The starting design was a nanobody (VHH) modelled against a helical surface of a MarR family DNA-binding transcriptional regulator from Eubacteriales.

Starting nanobody: DVQLQASGGGSVQAGGSLRLSCVASQNILPTSVTGWYRQVPGSQRERVALIVSSLTHYAGSVEGRFTISRDNAKNSIYLQMNNLKPEDSAVYYCRASNPRDYWGQGTQVTVSS

Target: MLPILSYVQHYKKYHAARFEVASVQYGLNQLEIDILLFLHNNPDCRTASDICRYRGLAKSNVSAAVERLRARGVLTVSPAPDNRRQRLLGFAPDALPMVAVLADIQRCSLEPLFAGFTAQEQQTLQDYLRRMDANLLRELNKE

In silico complex, binder last:
Amino acid sequence: MLPILSYVQHYKKYHAARFEVASVQYGLNQLEIDILLFLHNNPDCRTASDICRYRGLAKSNVSAAVERLRARGVLTVSPAPDNRRQRLLGFAPDALPMVAVLADIQRCSLEPLFAGFTAQEQQTLQDYLRRMDANLLRELNKE
Amino acid sequence: DVQLQASGGGSVQAGGSLRLSCVASQNILPTSVTGWYRQVPGSQRERVALIVSSLTHYAGSVEGRFTISRDNAKNSIYLQMNNLKPEDSAVYYCRASNPRDYWGQGTQVTVSS
């Protein structure tokens, strides 16, 4: 049995269930929640292209969701200083409390998964997953 | 193993109030989706109130009358029930999900006309 495949299946269901209340209360679908959390957790990744690349999501779906979030006043879009065609995403100030709640739900969902792990074990696991992901992205980009 | 102990039920006249308590034997509530459910004989359990992070959610039939709260220092969640109606009569169960489901044993609430 491949534990990583089993874990990915279980985690996706678990994660989605943890956001059900927030989805209703904030009027957000799961894609929108995922985008907000990605931007929150990766402050150096500020383009729709970054979201598509690192989340493996279809460009049209991401673009539509970003536009909905911009139109609602949750995200801001501005031109990059070095490339005026490039659009940089940020959080509107009024959205920061909502993003903090989403981030707290995600943090609380992850803490029980590390029950019984030492800090070193957690760091090692993160390092191995980061290395695996880097190898995968390298292979996907050879095409 | 984690156990949830529910208490605070009883009999009250319509318009009255009750406060339910649920104590966890271990410190799991801060990271759990927690809440209260109720069941009358012959029906499925229905969700009454949930709390996750700083968010609360209520069934429409109890909104404005019931308040859920969590006290992490006491490993407890509470349900303040005001303006009780006969249709609120049920066995009330607390639940914590993290990711395993833990259920309290239930506490009877009976509201008379």

Residues are numbered sequentially along each chain, not by an antibody scheme. In CDR1, binder Thr31 lay against target Cys108 and Glu111 and hydrogen-bonded through its backbone to Arg18. In CDR2, binder Leu50, Val52, Leu55 and His57 gathered around target Val21, while binder Ser53 hydrogen-bonded to target Asp104. CDR3 reached target Tyr14, Arg18 and Pro112.

All structures and outcomes here were computed, and none was measured in an experiment. Each design was made from, and compared with, the best one so far, called the reference.

Design 1 was p.Leu50Thr + p.Pro99Tyr. Leu50 in CDR2 had rested on target Val21, and Pro99 in CDR3 on target Tyr14. Predicted binding was greatly reduced. No reliable pose emerged, so the cost of a shorter, more polar residue at 50 could not be separated from that of a bulky ring at 99.

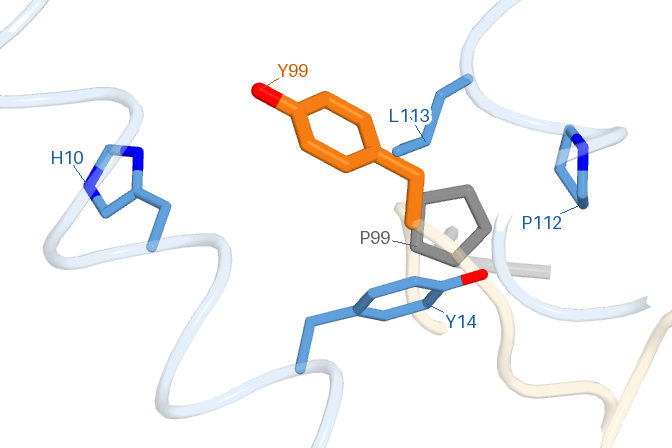
The edit p.Pro99Tyr near target Tyr14 and Pro112, with the old side chain gray, the new one orange and target residues blue. Dashes in these pictures mark polar contacts in a single prediction; some don't hold up in repeat predictions, and the text doesn't count them.

Design 2 carried p.Asn98Ile, replacing a CDR3 asparagine that lay against target Pro112. It ranked far lower and could not be placed on the target with confidence. A branched hydrocarbon may have suited this arrangement of the loop less well than the polar amide.

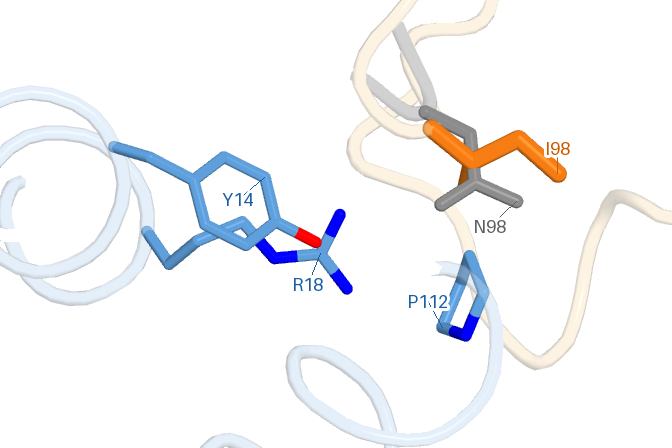
The edit p.Asn98Ile with target Tyr14, Arg18 and Pro112.

Design 3 combined p.Ser53Gly + p.Leu55Ile in CDR2. The serine had bonded to target Asp104, and the leucine had nestled among target Val21, Ala22, Tyr26 and Val101. The modelled interaction got much weaker, with no dependable pose. Glycine has no hydroxyl and isoleucine branches closer to the backbone than leucine, so either edit could have spoiled the fit.

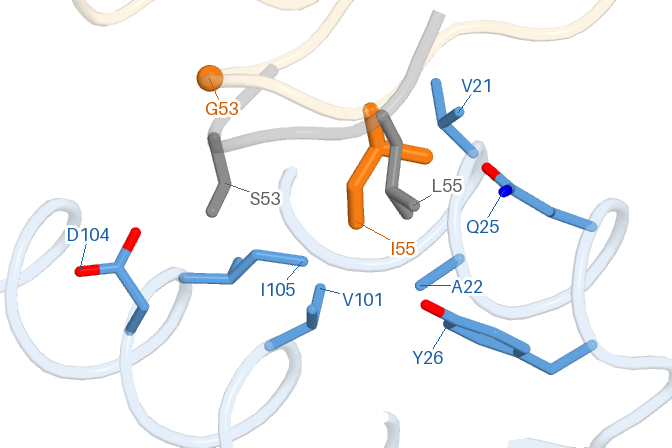
The edits p.Ser53Gly + p.Leu55Ile among target Val21, Tyr26, Val101 and Asp104.

In design 4, p.Ser32Glu + p.Pro99Leu changed a CDR1 serine that grazed target Arg18 and the proline on target Tyr14. The pair was predicted to be strongly deleterious. The pose was uncertain, leaving no evidence that the new carboxylate had paired with the nearby arginine.

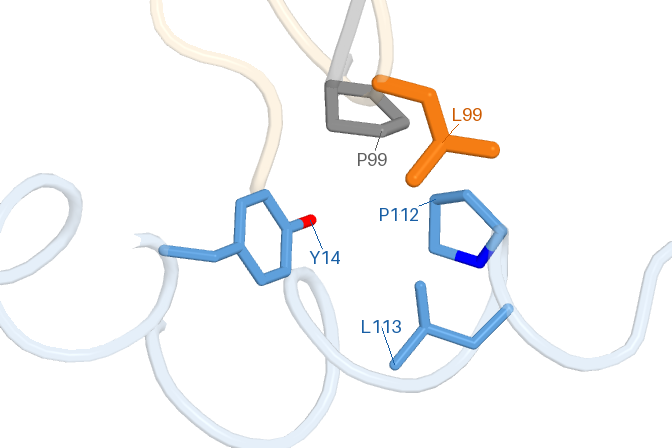
The edit p.Pro99Leu, laid onto the reference pose, beside target Tyr14, Pro112 and Leu113.

Design 5 introduced p.Thr31Met + p.Val52Phe. The threonine had contacted target Cys108, Glu111 and Arg18, and the valine had touched target Val21 and Ile105. Predicted binding was improved, and this became the reference. Binder Met31 kept the backbone bond to Arg18 and now lay against target Tyr14 and Pro112, while Phe52 met target Arg18 and Ile105. The larger nonpolar side chains probably filled the interface better, though neither could be credited alone. Elsewhere, binder Val33 and Leu50 gained contact with target Glu20, and Leu55 with target Gln25. Binder Thr56 lost its backbone bond to Gln25, and Asn98 left target Pro112.

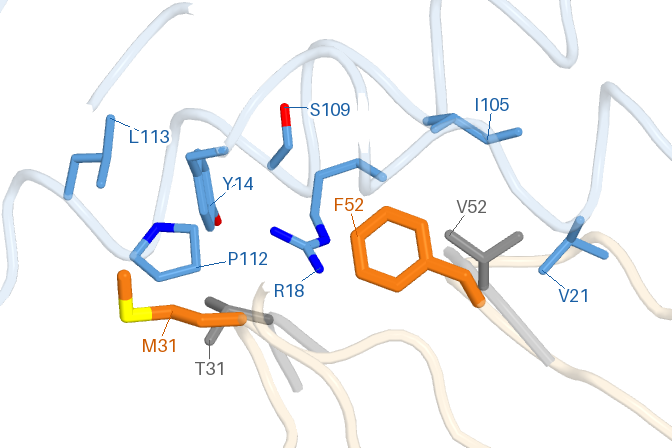
The edits p.Thr31Met + p.Val52Phe near target Tyr14, Arg18, Ile105 and Pro112, with the old binder laid onto the new pose.

Design 6 was p.Ser32Thr + p.Ser53Ile. Ser32 had only brushed target Arg18, whereas Ser53 had bonded to target Asp104 and leaned on Cys108. The pair was predicted to be neutral and was not kept. Thr32 made no lasting contact, and Ile53 sat against target Ile105 and Cys108. Among other shifts, binder Val33 and Phe52 picked up target Val21, and binder Ser97 lost its backbone bond to Arg18. New nonpolar contact may have offset the lost hydrogen bonds.

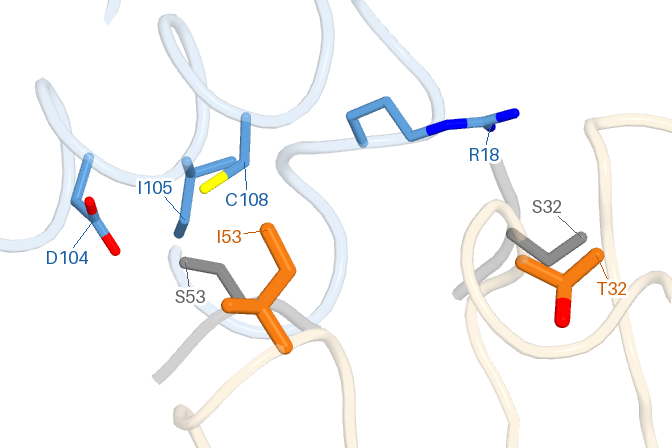
The edits p.Ser32Thr + p.Ser53Ile with target Arg18, Asp104, Ile105 and Cys108.

Design 7 applied p.Asn98Ile to the current reference, where the asparagine only skimmed target Tyr14 and Arg18. It ranked higher and became the reference. Isoleucine touched the same residues just as lightly, so the contacts did not explain the gain. The contrast with design 2 suggested that the effect depended on context, perhaps because position 98 no longer rested on target Pro112.

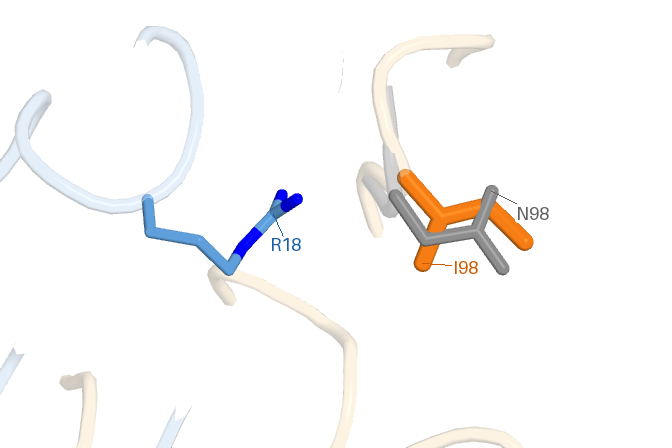
The edit p.Asn98Ile beside target Arg18.

Design 8 paired p.Met31Asn + p.Ile98Ser. The methionine had spanned target Tyr14 and Pro112, and the isoleucine had grazed target Tyr14 and Arg18. The edits were predicted to weaken binding greatly. Asn31 retained only the backbone bond to Arg18, which Ser98 just brushed. Binder Phe52 traded target Ser109 for Val21, and binder Ser53 and Leu55 lost target Cys108 and Ile105, respectively. The smaller polar residues probably covered the nonpolar patch around Tyr14 poorly.

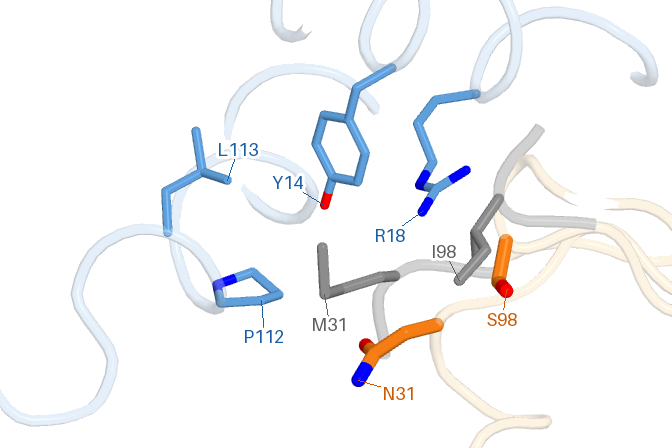
The edits p.Met31Asn + p.Ile98Ser near target Tyr14, Arg18 and Pro112.

In design 9, p.Phe52Ala replaced the ring that lay against target Arg18, Ile105 and Ser109. Predicted binding was sharply reduced, and the nanobody had no well-defined placement. A methyl group presumably could not span the space between these target residues.

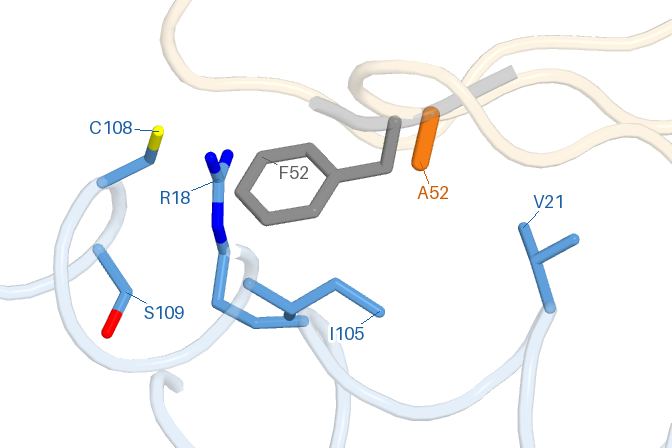
The edit p.Phe52Ala among target Arg18, Val21, Ile105 and Ser109.

Design 10, p.Phe52Pro + p.Ser54Arg, changed the same phenylalanine and a CDR2 serine in marginal contact with target Asp104. It ranked far lower, without a trustworthy pose. Proline removes the aromatic surface and constrains the backbone, which may have outweighed any attraction between the new arginine and Asp104.

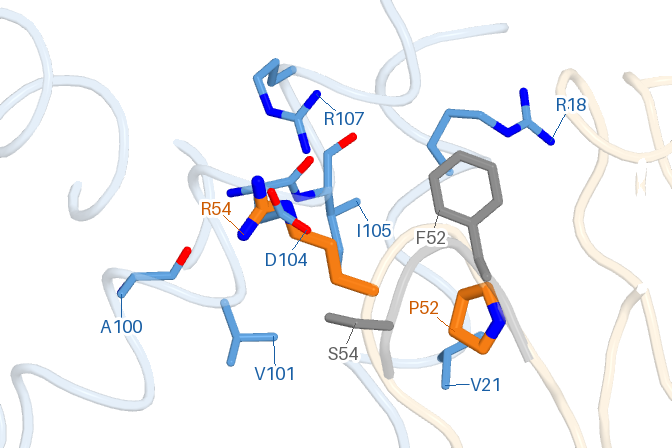
The edits p.Phe52Pro + p.Ser54Arg, laid onto the reference pose, near target Arg18, Asp104 and Ile105.

Design 11 was p.His57Asn + p.Pro99Val. The CDR2 histidine had touched target Val24 and hydrogen-bonded to Gln25, while the proline by now only grazed target Lys13 and Ala17. The pair was predicted to be beneficial and was carried forward. Asn57 preserved the histidine's contacts, Val99 settled against target Lys13 and Tyr14, and binder Ile98 gained a backbone bond to target Arg18. Removing proline's constraint may have let CDR3 sit closer, although neither edit was tested alone.

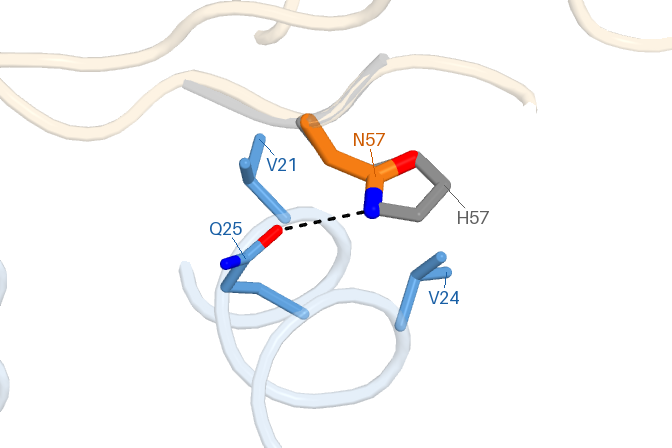
The edit p.His57Asn with target Val21, Val24 and Gln25.

Design 12 carried p.Pro30Met + p.Leu50Lys. The CDR1 proline had rested on target Pro112, and the leucine on target Glu20 and Val21. The modelled interaction got far weaker, and no clear pose was found. Lysine could in principle pair with Glu20, but burying its charge beside Val21 may have been costly, as may losing the rigid proline.

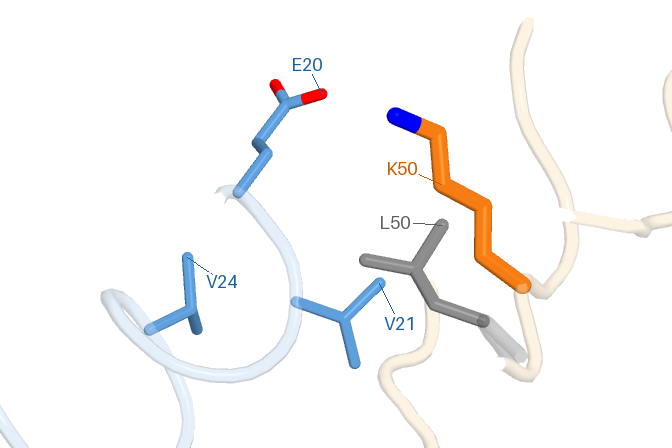
The edit p.Leu50Lys near target Glu20, Val21 and Val24.

Design 13 made the single edit p.Ser53Val, at the serine that bonded to target Asp104 and touched Cys108. It was predicted to be strongly deleterious. Valine contacted target Ile105 instead, while binder Phe52 lost target Ser109 and binder Leu55 lost Ile105. It seemed to give up the hydrogen bond without enough in return, whereas the longer isoleucine in design 6, in a different background, had also reached Cys108.

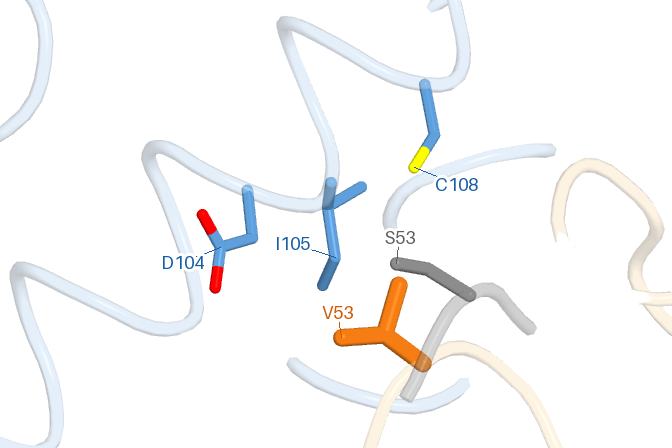
The edit p.Ser53Val with target Asp104, Ile105 and Cys108.

Design 14 was p.Leu55Pro + p.Thr56Ala in CDR2. The leucine had filled a site formed by target Val21, Ala22, Gln25, Tyr26, Val101 and Ile105, and the threonine had skimmed Val21 and Gln25. Predicted binding was reduced. Pro55 reached only target Val101, Ala56 brushed Gln25, and binder Ser53 lost its bond to target Asp104. Proline probably underfilled the site and may have bent the loop.

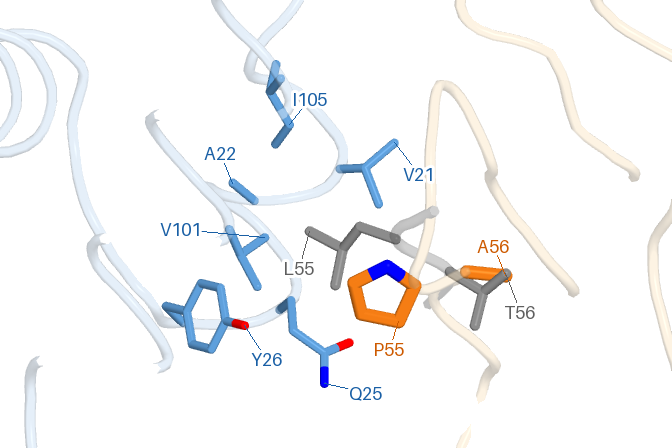
The edits p.Leu55Pro + p.Thr56Ala among target Val21, Gln25, Tyr26 and Val101.

In design 15, p.Phe52Ile + p.Thr56Lys replaced the ring contacting target Arg18, Ile105, Cys108 and Ser109, and the threonine at the edge of target Val21 and Gln25. It ranked much lower, and its placement was unresolved. Losing the flat ring was a plausible cause, but the similar valine had been tolerated in the starting design, and the lysine could also have contributed.

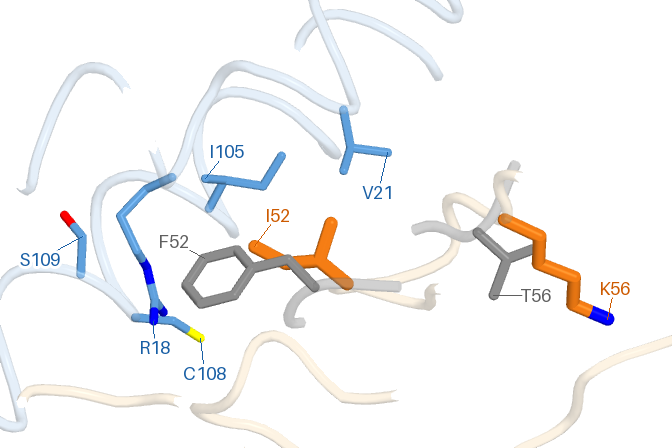
The edits p.Phe52Ile + p.Thr56Lys near target Arg18, Val21, Ile105 and Cys108.

Design 16 carried p.Arg95Asn, at a CDR3 arginine that formed a salt bridge with target Glu20. The edit was predicted to weaken binding severely and gave no reliable pose. Short, uncharged asparagine cannot make a salt bridge, which suggested that the charge pair helped to position the nanobody.

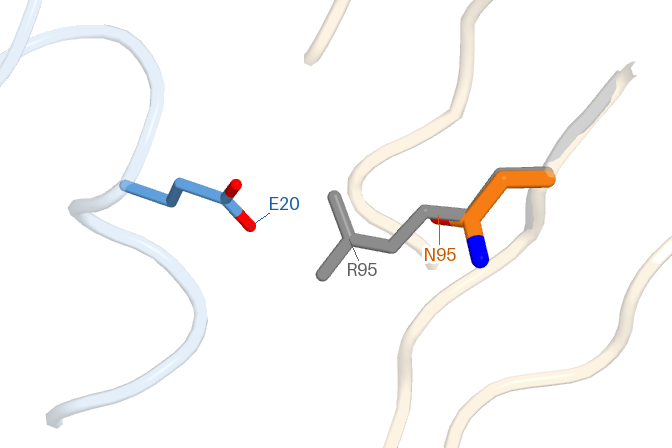
The edit p.Arg95Asn, laid onto the reference pose, beside target Glu20.

Design 17 combined p.Phe52Trp + p.Ser53Asp. The phenylalanine had lain against target Arg18, Ile105, Cys108 and Ser109, and the serine had bonded to target Asp104. Predicted binding was greatly reduced. Trp52 exchanged target Cys108 for Val21, and Asp53 touched Cys108 but placed its negative charge close to Asp104. Binder Leu55 lost target Gln25, Tyr26 and Ile105. Charge repulsion was a likely cause, though the larger ring may also have displaced the loop.

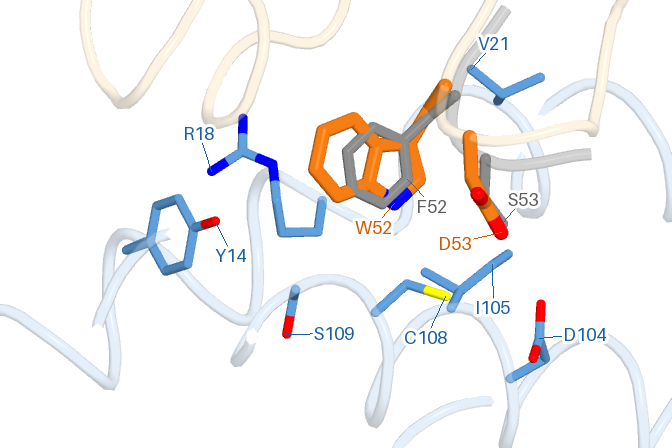
The edits p.Phe52Trp + p.Ser53Asp among target Arg18, Val21, Asp104 and Ile105.

The best design overall was design 11, which ranked far higher than the start and carried p.Thr31Met + p.Val52Phe + p.His57Asn + p.Asn98Ile + p.Pro99Val.

Its sequence: DVQLQASGGGSVQAGGSLRLSCVASQNILPMSVTGWYRQVPGSQRERVALIFSSLTNYAGSVEGRFTISRDNAKNSIYLQMNNLKPEDSAVYYCRASIVRDYWGQGTQVTVSS

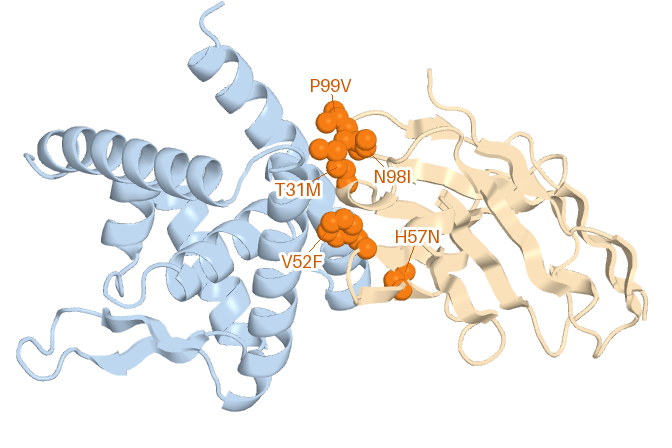
The whole final complex, with the target pale blue, the binder pale orange and side chains that differ from the start as orange spheres.

Taken together, the predictions favored a binder that covered the nonpolar parts of these helices while keeping specific polar links. In CDR2, that meant phenylalanine at 52 between target Arg18 and Ile105, leucine at 55 in the site around target Tyr26 and Val101, and leucine at 50 over target Val21. Around target Tyr14 and Pro112, they favored nonpolar binder residues: Pro30, Met31, Val99 and, once Met31 and Phe52 were present, Ile98. Several of these preferences rested on paired edits alone.

The favored polar links ran from binder Arg95 to target Glu20, from binder Ser53 to target Asp104, from binder position 57 to target Gln25, and from the binder backbone at 31, 97 and 98 to target Arg18. The predictions argued most directly against alanine at 52, valine at 53 and loss of the arginine at 95. With less certainty, they also argued against an acid facing target Asp104, proline at 52 or 55, and polar or charged replacements at 31 and 50.